# A minibinder against a Cytophagia cupin

The target was a cupin from Cytophagia, possibly one domain of a larger protein. Its site centred on an exposed β-strand, with hydrophobic side chains bordered by lysines.

Target sequence: MIDHSEMTKGQTFDTIDIVQFGHKNIVVKSIINKPTGNLSIVAIDTGLLMERKPLPFDTYIQVLEGLAKITIGGQSHTLKQGQSIIIPARIKGILKAVIRLKVFMAIIKTGNELLSPEVHLHTVCITENKKASHF

Starting binder, 70 residues: SKIEKLIDKKDEKGNAYYEVELDGKKAKVYYQYADPNSKNLKDAIFFLIPLDGEYDDDIAEKLVDAVIDQ

The two are predicted to dock like this:
């Protein structure tokens, strides 16, 4: 269901082909996966949903194939192929596959998420209240 | 709302999920933590697979909340 491994660097790929639809399933493949951010492709079979809780970072979503309904803070939007939307930081988003759906998803995290005691502390810029991040 | 079922399971590929039944509606609820070190379900992305037809946002949200509030 979820593959966190990155795509091979320095080699071309057709982004829409890196995941295949699963029957009554959701499939996620990372393209780039770092403590400071993630790029991924999500394939969602018809009628299935993804709910993002109010996270402290934006999520960029672009529809590559299919038809999406997305509800952000109680506002509903329909997205077709080529259309994009940003789920703002600290706002809940619910994405439903109206027609089986492939989306590109991008997350860029702030430095506050990197102040945990994880091994990746060397990648965190010293931050206070500014939204400055170091990859 | 009445939670009839909330069971921690793994699928055939080892992915963890909850099987949840709320007010007669069943679903599989997969999740991905936003911070793998905190493992806080309140800060996760949820993947909901309805088992009893098509769900609107309200029932889907309640099923996810049942997982969070366990």

The binder's fourth strand paired with the backbone of target Leu49, Glu51 and Lys53, while its helix offered acidic side chains to target Lys53, Lys69 and Lys92. All structures were models, and their binding was predicted rather than measured. Each mutant was made from, and compared with, the template, meaning the best binder so far.

## Leucine 41 to tryptophan, alanine 44 to methionine

Computed binding went down sharply. Binder loop residue Trp41 leaned on target Lys53, but strand residue 44 lost its backbone hydrogen bond to that lysine, and binder Glu54 lost its salt bridge to target Lys96. The added bulk may have disturbed the strand's seating.

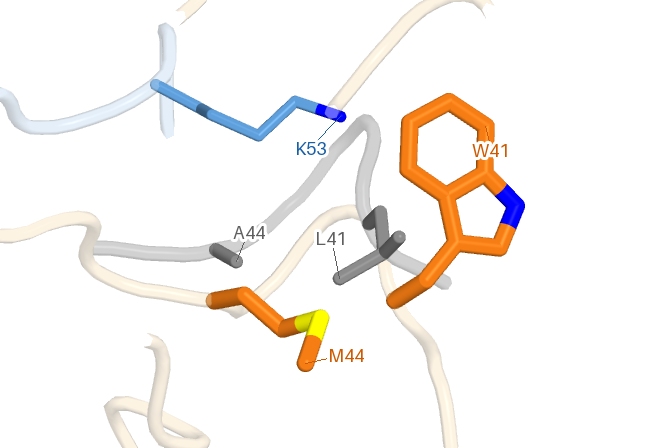
Alanine 44 to methionine and leucine 41 to tryptophan beside target Lys53, with old side chains gray, new ones orange and the target blue. In every panel, a dashed line is a polar contact in that particular model; only those that persist from model to model count as bonds in the text.

## Lysine 42 to glutamine, phenylalanine 47 to isoleucine

This pair was predicted to be severely damaging, and no reliable complex emerged. Binder Lys42 had only grazed target Lys53, whereas Phe47 had rested on target Met1, Ile2, Ile26, Val28 and Met50. Isoleucine may have been too small to cover that hydrophobic patch.

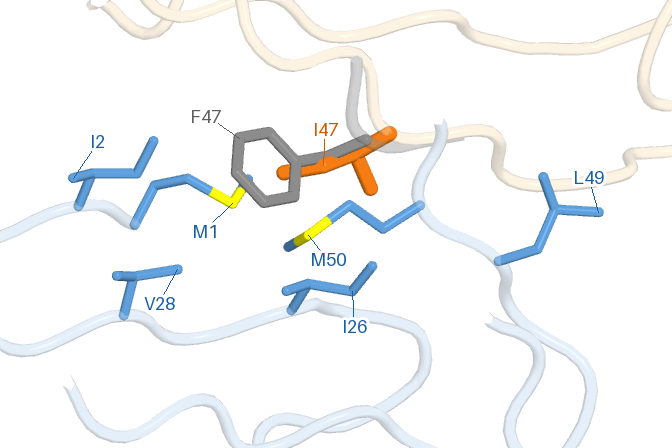
Phenylalanine 47 to isoleucine, with target Ile2, Ile26, Val28 and Met50.

## Tyrosine 31 to isoleucine, phenylalanine 46 to alanine

A large predicted loss followed, with the binder's placement uncertain. Binder Phe46 had lain against target Lys53, packing that alanine could hardly supply. Tyr31, on the third strand, had scarcely reached the target but may have supported the binder's fold.

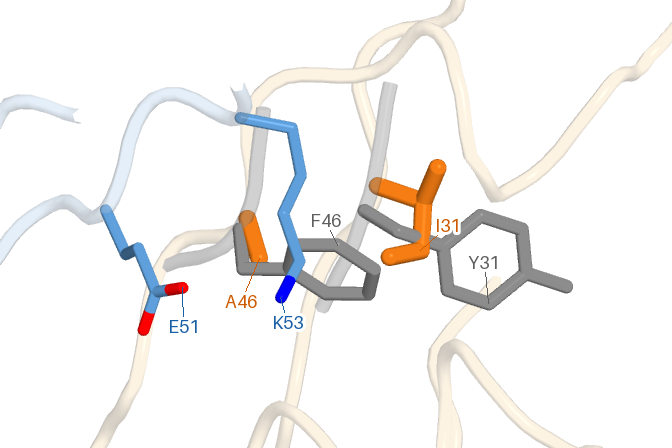
Phenylalanine 46 to alanine and tyrosine 31 to isoleucine, with target Glu51 and Lys53.

## Alanine 34 to tyrosine, aspartate 65 to glutamate

Computed binding went down. Binder loop residue Tyr34 added packing against target Pro56 and Lys109 but gave up the backbone hydrogen bond to Lys109, perhaps a poor exchange. On the helix, Glu65 kept the aspartate's charged neighbours, target Glu51 and Lys53.

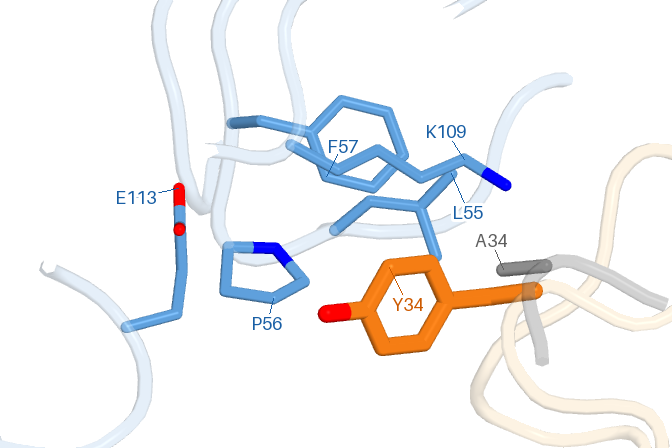
Alanine 34 to tyrosine, with target Leu55, Pro56, Phe57 and Lys109.

## Isoleucine 45 to arginine, tyrosine 55 to phenylalanine

The predicted loss was large. Binder Arg45 still touched target Met50 but left Arg52, possibly through charge repulsion, and the neighbouring backbone bond to target Lys53 disappeared. Binder Phe55 preserved its loop's backbone hydrogen bond to target Lys96.

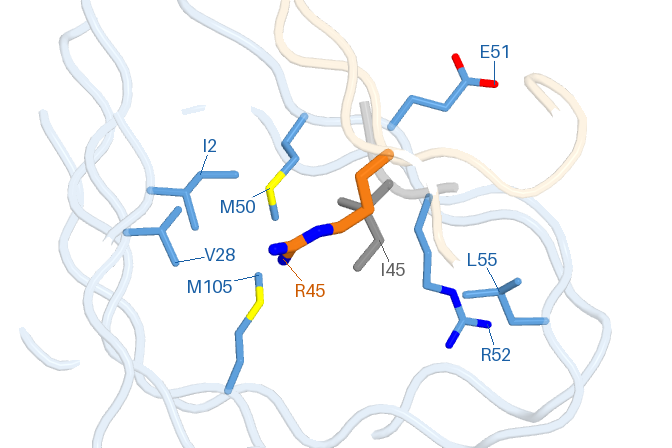
Isoleucine 45 to arginine, with target Met50, Arg52 and Leu55.

## Alanine 44 to arginine, glutamate 54 to leucine

These mutations were predicted to be highly damaging and left no dependable binding mode. Leucine could not reproduce the salt bridge from binder Glu54 to target Lys96, while arginine put a positive charge where the strand had paired with target Lys53. Either could have contributed.

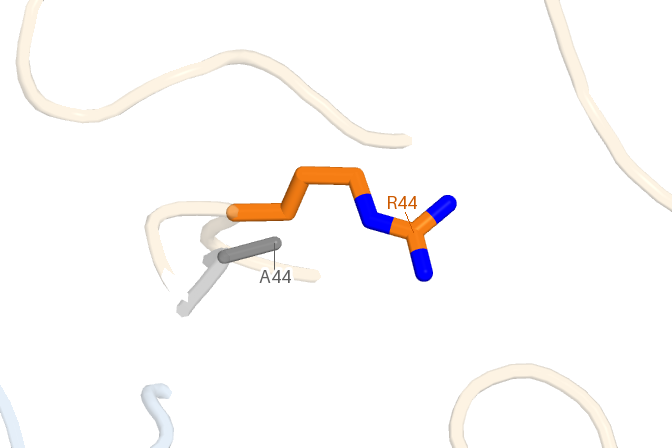
Alanine 44 to arginine, with no target residue near enough to draw.

## Tyrosine 30 to leucine, glutamate 54 to tyrosine

Computed binding fell steeply, and the binder shifted. Its Leu30 touched target Met1 and Ile2, while Tyr54 exchanged the salt bridge for packing on target Gly47 and Leu48. Binder Asp57 took up target Lys96, but hydrogen bonds to that lysine and target Thr71 were lost. The new contacts apparently did not compensate.

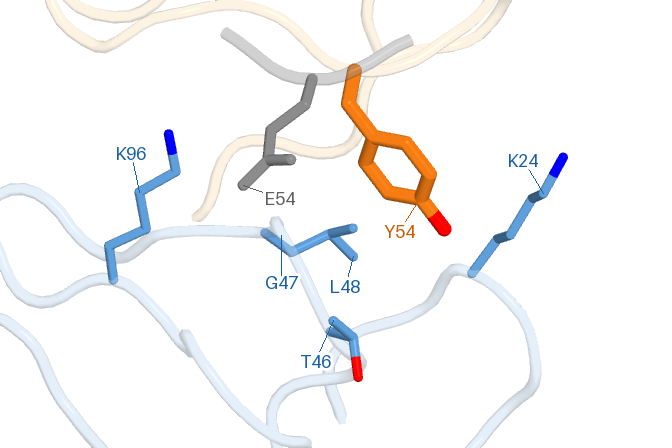
Glutamate 54 to tyrosine, with target Gly47, Leu48 and Lys96.

## Tyrosine 55 to glutamine

This mutation alone brought a large predicted loss and no trustworthy complex. Binder Tyr55 had bonded to target Lys96 through its backbone, so the contacts did not explain the result. The ring may have organised the binder's own loop.

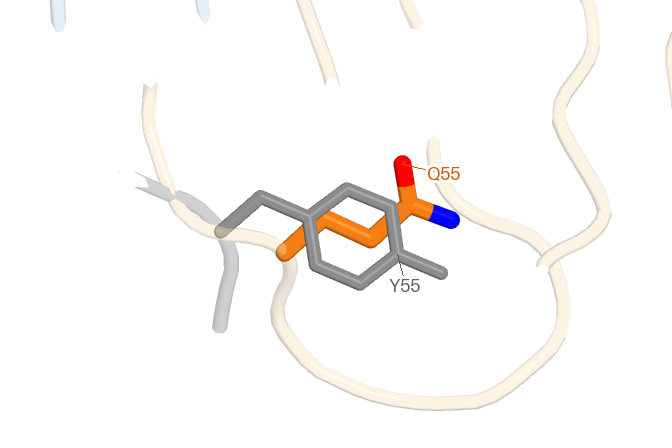
Tyrosine 55 to glutamine, with no target residue within drawing range.

## Asparagine 15 to isoleucine, phenylalanine 46 to isoleucine

Computed binding dropped far, and the binder could not be placed reliably. Its second-strand Asn15 had merely brushed target Met1 and Ile2. Position 46 remained hydrophobic, hinting that a flat ring suited target Lys53 better, although neither mutation was tested alone.

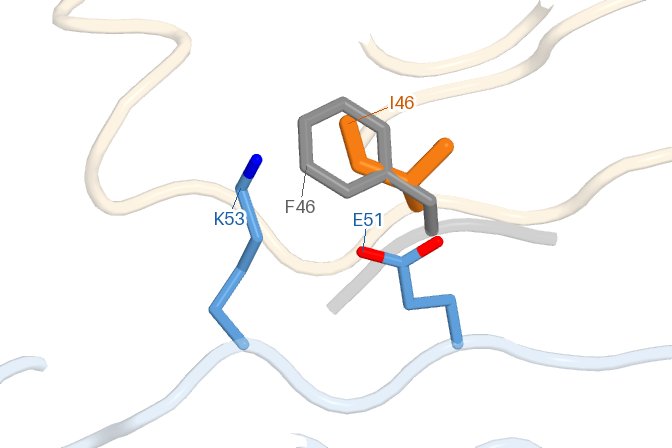
Phenylalanine 46 to isoleucine, with target Glu51 and Lys53.

## Isoleucine 45 to lysine, leucine 48 to lysine

The lysines were predicted to be very damaging, with no convincing complex. They replaced binder side chains that had covered target Leu49, Met50 and Arg52. Burying charges against this largely nonpolar surface was probably costly.

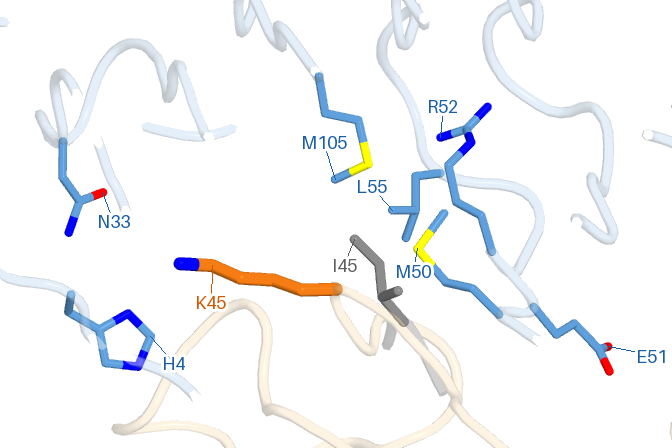
Isoleucine 45 to lysine, superimposed on the template's pose near target Met50, Arg52 and Met105.

## Glutamate 61 to aspartate

Computed binding went up, and this mutant became the template. The shorter helix side chain kept its salt bridge to target Lys92, packed against it and added a bridge to target Lys53. These contacts seemingly outweighed its approach to the like-charged target Glu51 and the loss of binder Ala44's backbone bond.

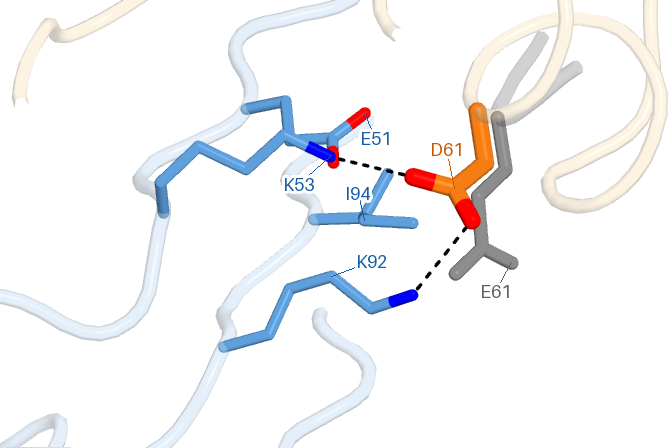
Glutamate 61 to aspartate, with target Glu51, Lys53, Lys92 and Ile94.

## Asparagine 15 to lysine, glutamine 32 to phenylalanine

The pair was predicted to be tolerated, with essentially no change, and was not retained. Binder Lys15 made no lasting contact, while third-strand residue 32 kept target Ile2 and traded His4 for Met1. Gains and losses elsewhere appeared to cancel.

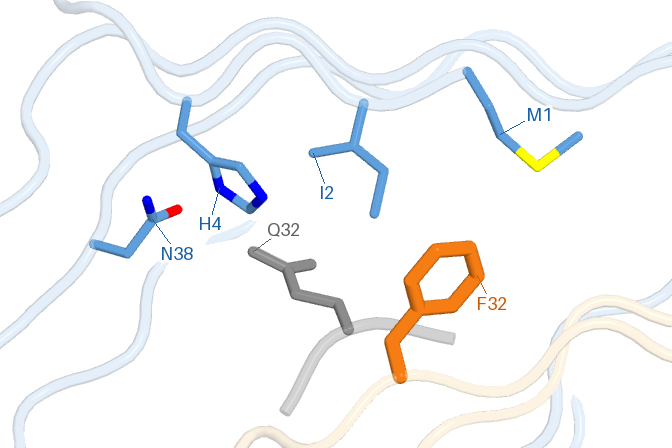
Glutamine 32 to phenylalanine, with target Met1, Ile2 and His4.

## Asparagine 15 to threonine, isoleucine 68 to valine

A predicted gain carried both mutations into the template. Binder Thr15 settled against target Met1, helix residue Val68 largely withdrew from target Lys53, and binder Ala44 regained its backbone bond to that lysine. Restored pairing may have helped, but neither mutation could be credited separately.

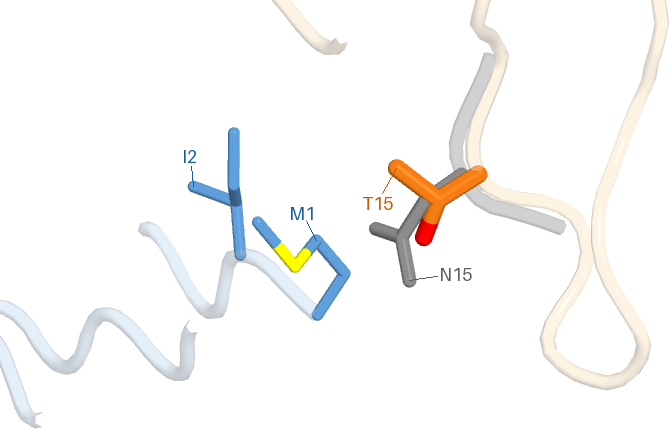
Asparagine 15 to threonine, with target Met1 and Ile2.

## Isoleucine 45 to tryptophan, leucine 48 to isoleucine

This combination was predicted to be advantageous and became the template. Binder Trp45 kept target Met50 and Arg52 and also reached Leu55, Thr59 and Met105. Binder Ile48 stayed paired with target Leu49 and added packing on Met50. Broader hydrophobic coverage plausibly outweighed lost contacts with target Met1 and Phe57.

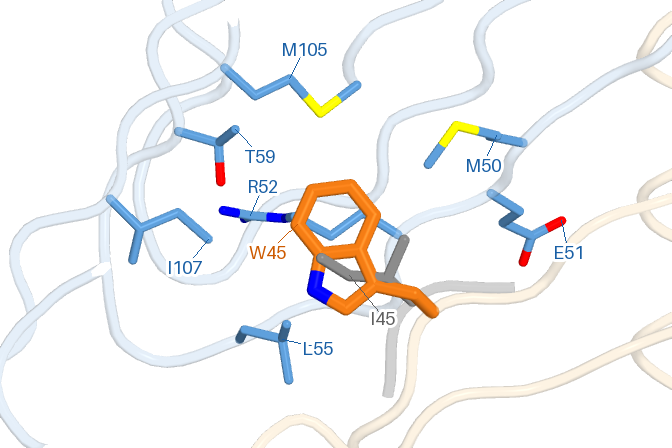
Isoleucine 45 to tryptophan, with target Met50, Arg52, Leu55, Thr59 and Met105.

## Isoleucine 48 to valine, valine 64 to histidine

Computed binding went down heavily, leaving the bound arrangement in doubt. Valine shortened the binder side chain lying on target Leu49 and Met50, while histidine enlarged the helix residue facing target Glu51. Lost packing and crowding were both possible causes.

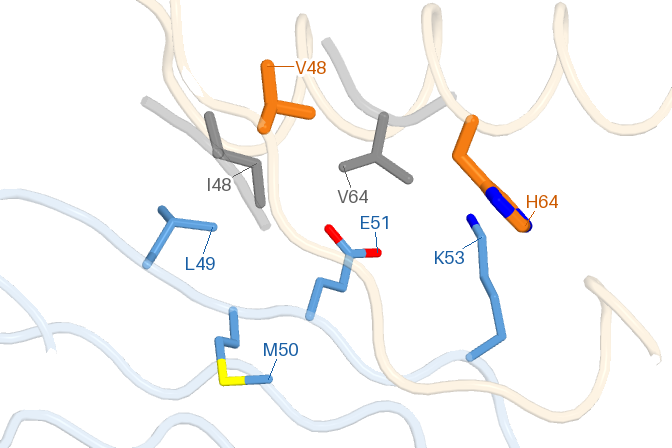
Isoleucine 48 to valine and valine 64 to histidine, with target Leu49, Met50 and Glu51.

## Isoleucine 49 to glutamate

The result was a large predicted loss. This binder strand residue left target Leu48 for Lys24, and packing on target Leu55 and the backbone bond to Lys53 also suffered. A nearby lysine was apparently no substitute for hydrophobic contact.

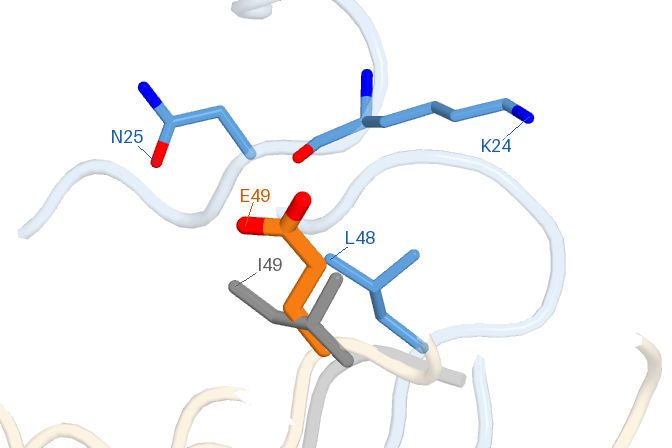
Isoleucine 49 to glutamate, with target Lys24, Asn25 and Leu48.

## Tyrosine 55 to arginine, valine 68 to isoleucine

Together these were predicted to be strongly damaging. Binder Arg55 retained the backbone bond to target Lys96, and Ile68 only skimmed target Lys53, so the local contacts explained little. Packing changed elsewhere, consistent with a structural role for the tyrosine.

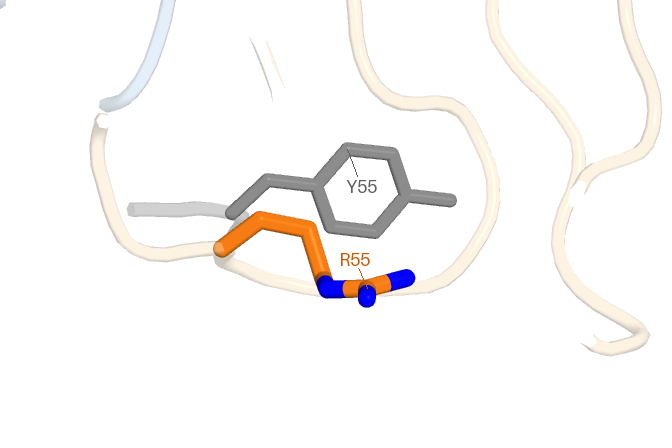
Tyrosine 55 to arginine, with no target residue close enough to show.

## Isoleucine 48 to leucine, aspartate 57 to asparagine

Computed binding went down. On the binder helix, neutral Asn57 kept its contacts with target Thr71 and Ile94 but lost the salt bridge to Lys69. Binder Leu48 no longer reached target Met50. Either loss could have been responsible.

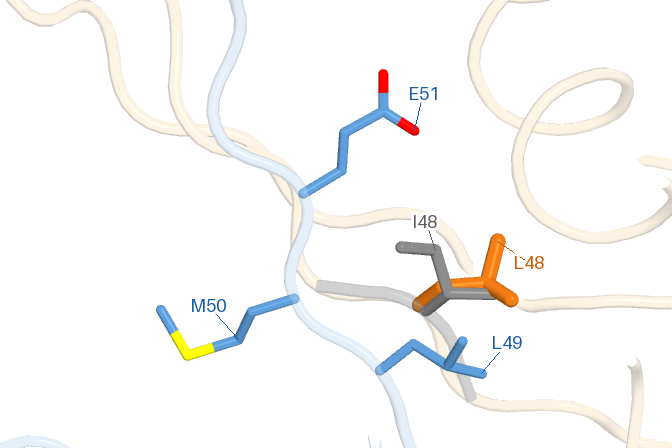
Isoleucine 48 to leucine, with target Leu49, Met50 and Glu51.

## The final design and the target's preferences

The best design combined asparagine 15 to threonine, isoleucine 45 to tryptophan, leucine 48 to isoleucine, glutamate 61 to aspartate and isoleucine 68 to valine. Its computed binding was far above that of the start, and its interface was modelled with confidence.

Final sequence: SKIEKLIDKKDEKGTAYYEVELDGKKAKVYYQYADPNSKNLKDAWFFIIPLDGEYDDDIADKLVDAVVDQ

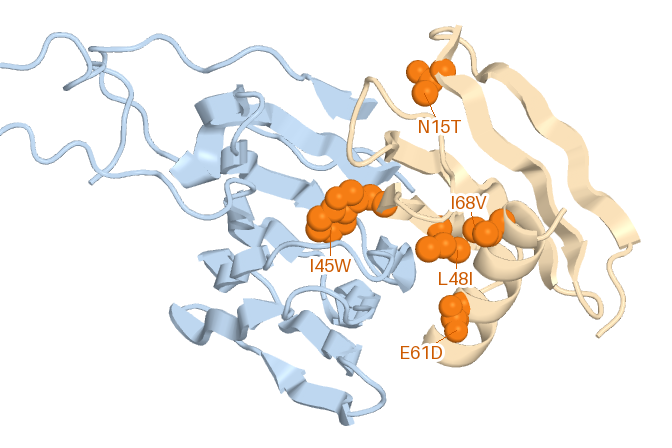
The final complex, with the target pale blue, the binder pale orange and the mutated side chains as orange spheres.

The predictions favored a hydrophobic binder strand paired with target Leu49 to Lys53. Its best version had a small Ala44, a broad Trp45 reaching target Met105, aromatic Phe46 and Phe47, and aliphatic Ile48 and Ile49 over target Leu48 to Met50.

Around this strand they favored acids, with binder Glu54, Asp57, Asp61 and Asp65 meeting target Lys96, Lys69, Lys92 and Lys53, respectively. Binder Tyr55 also seemed worth keeping, since every mutant that replaced it fared much worse.

The predictions disfavored charges on the pairing strand, removal of its rings, loss of the acids at binder positions 54 and 57, and added bulk at 34, 44 or 64. Most of these lessons rested on paired mutations, and only those at binder positions 49, 55 and 61 had the support of a single mutation.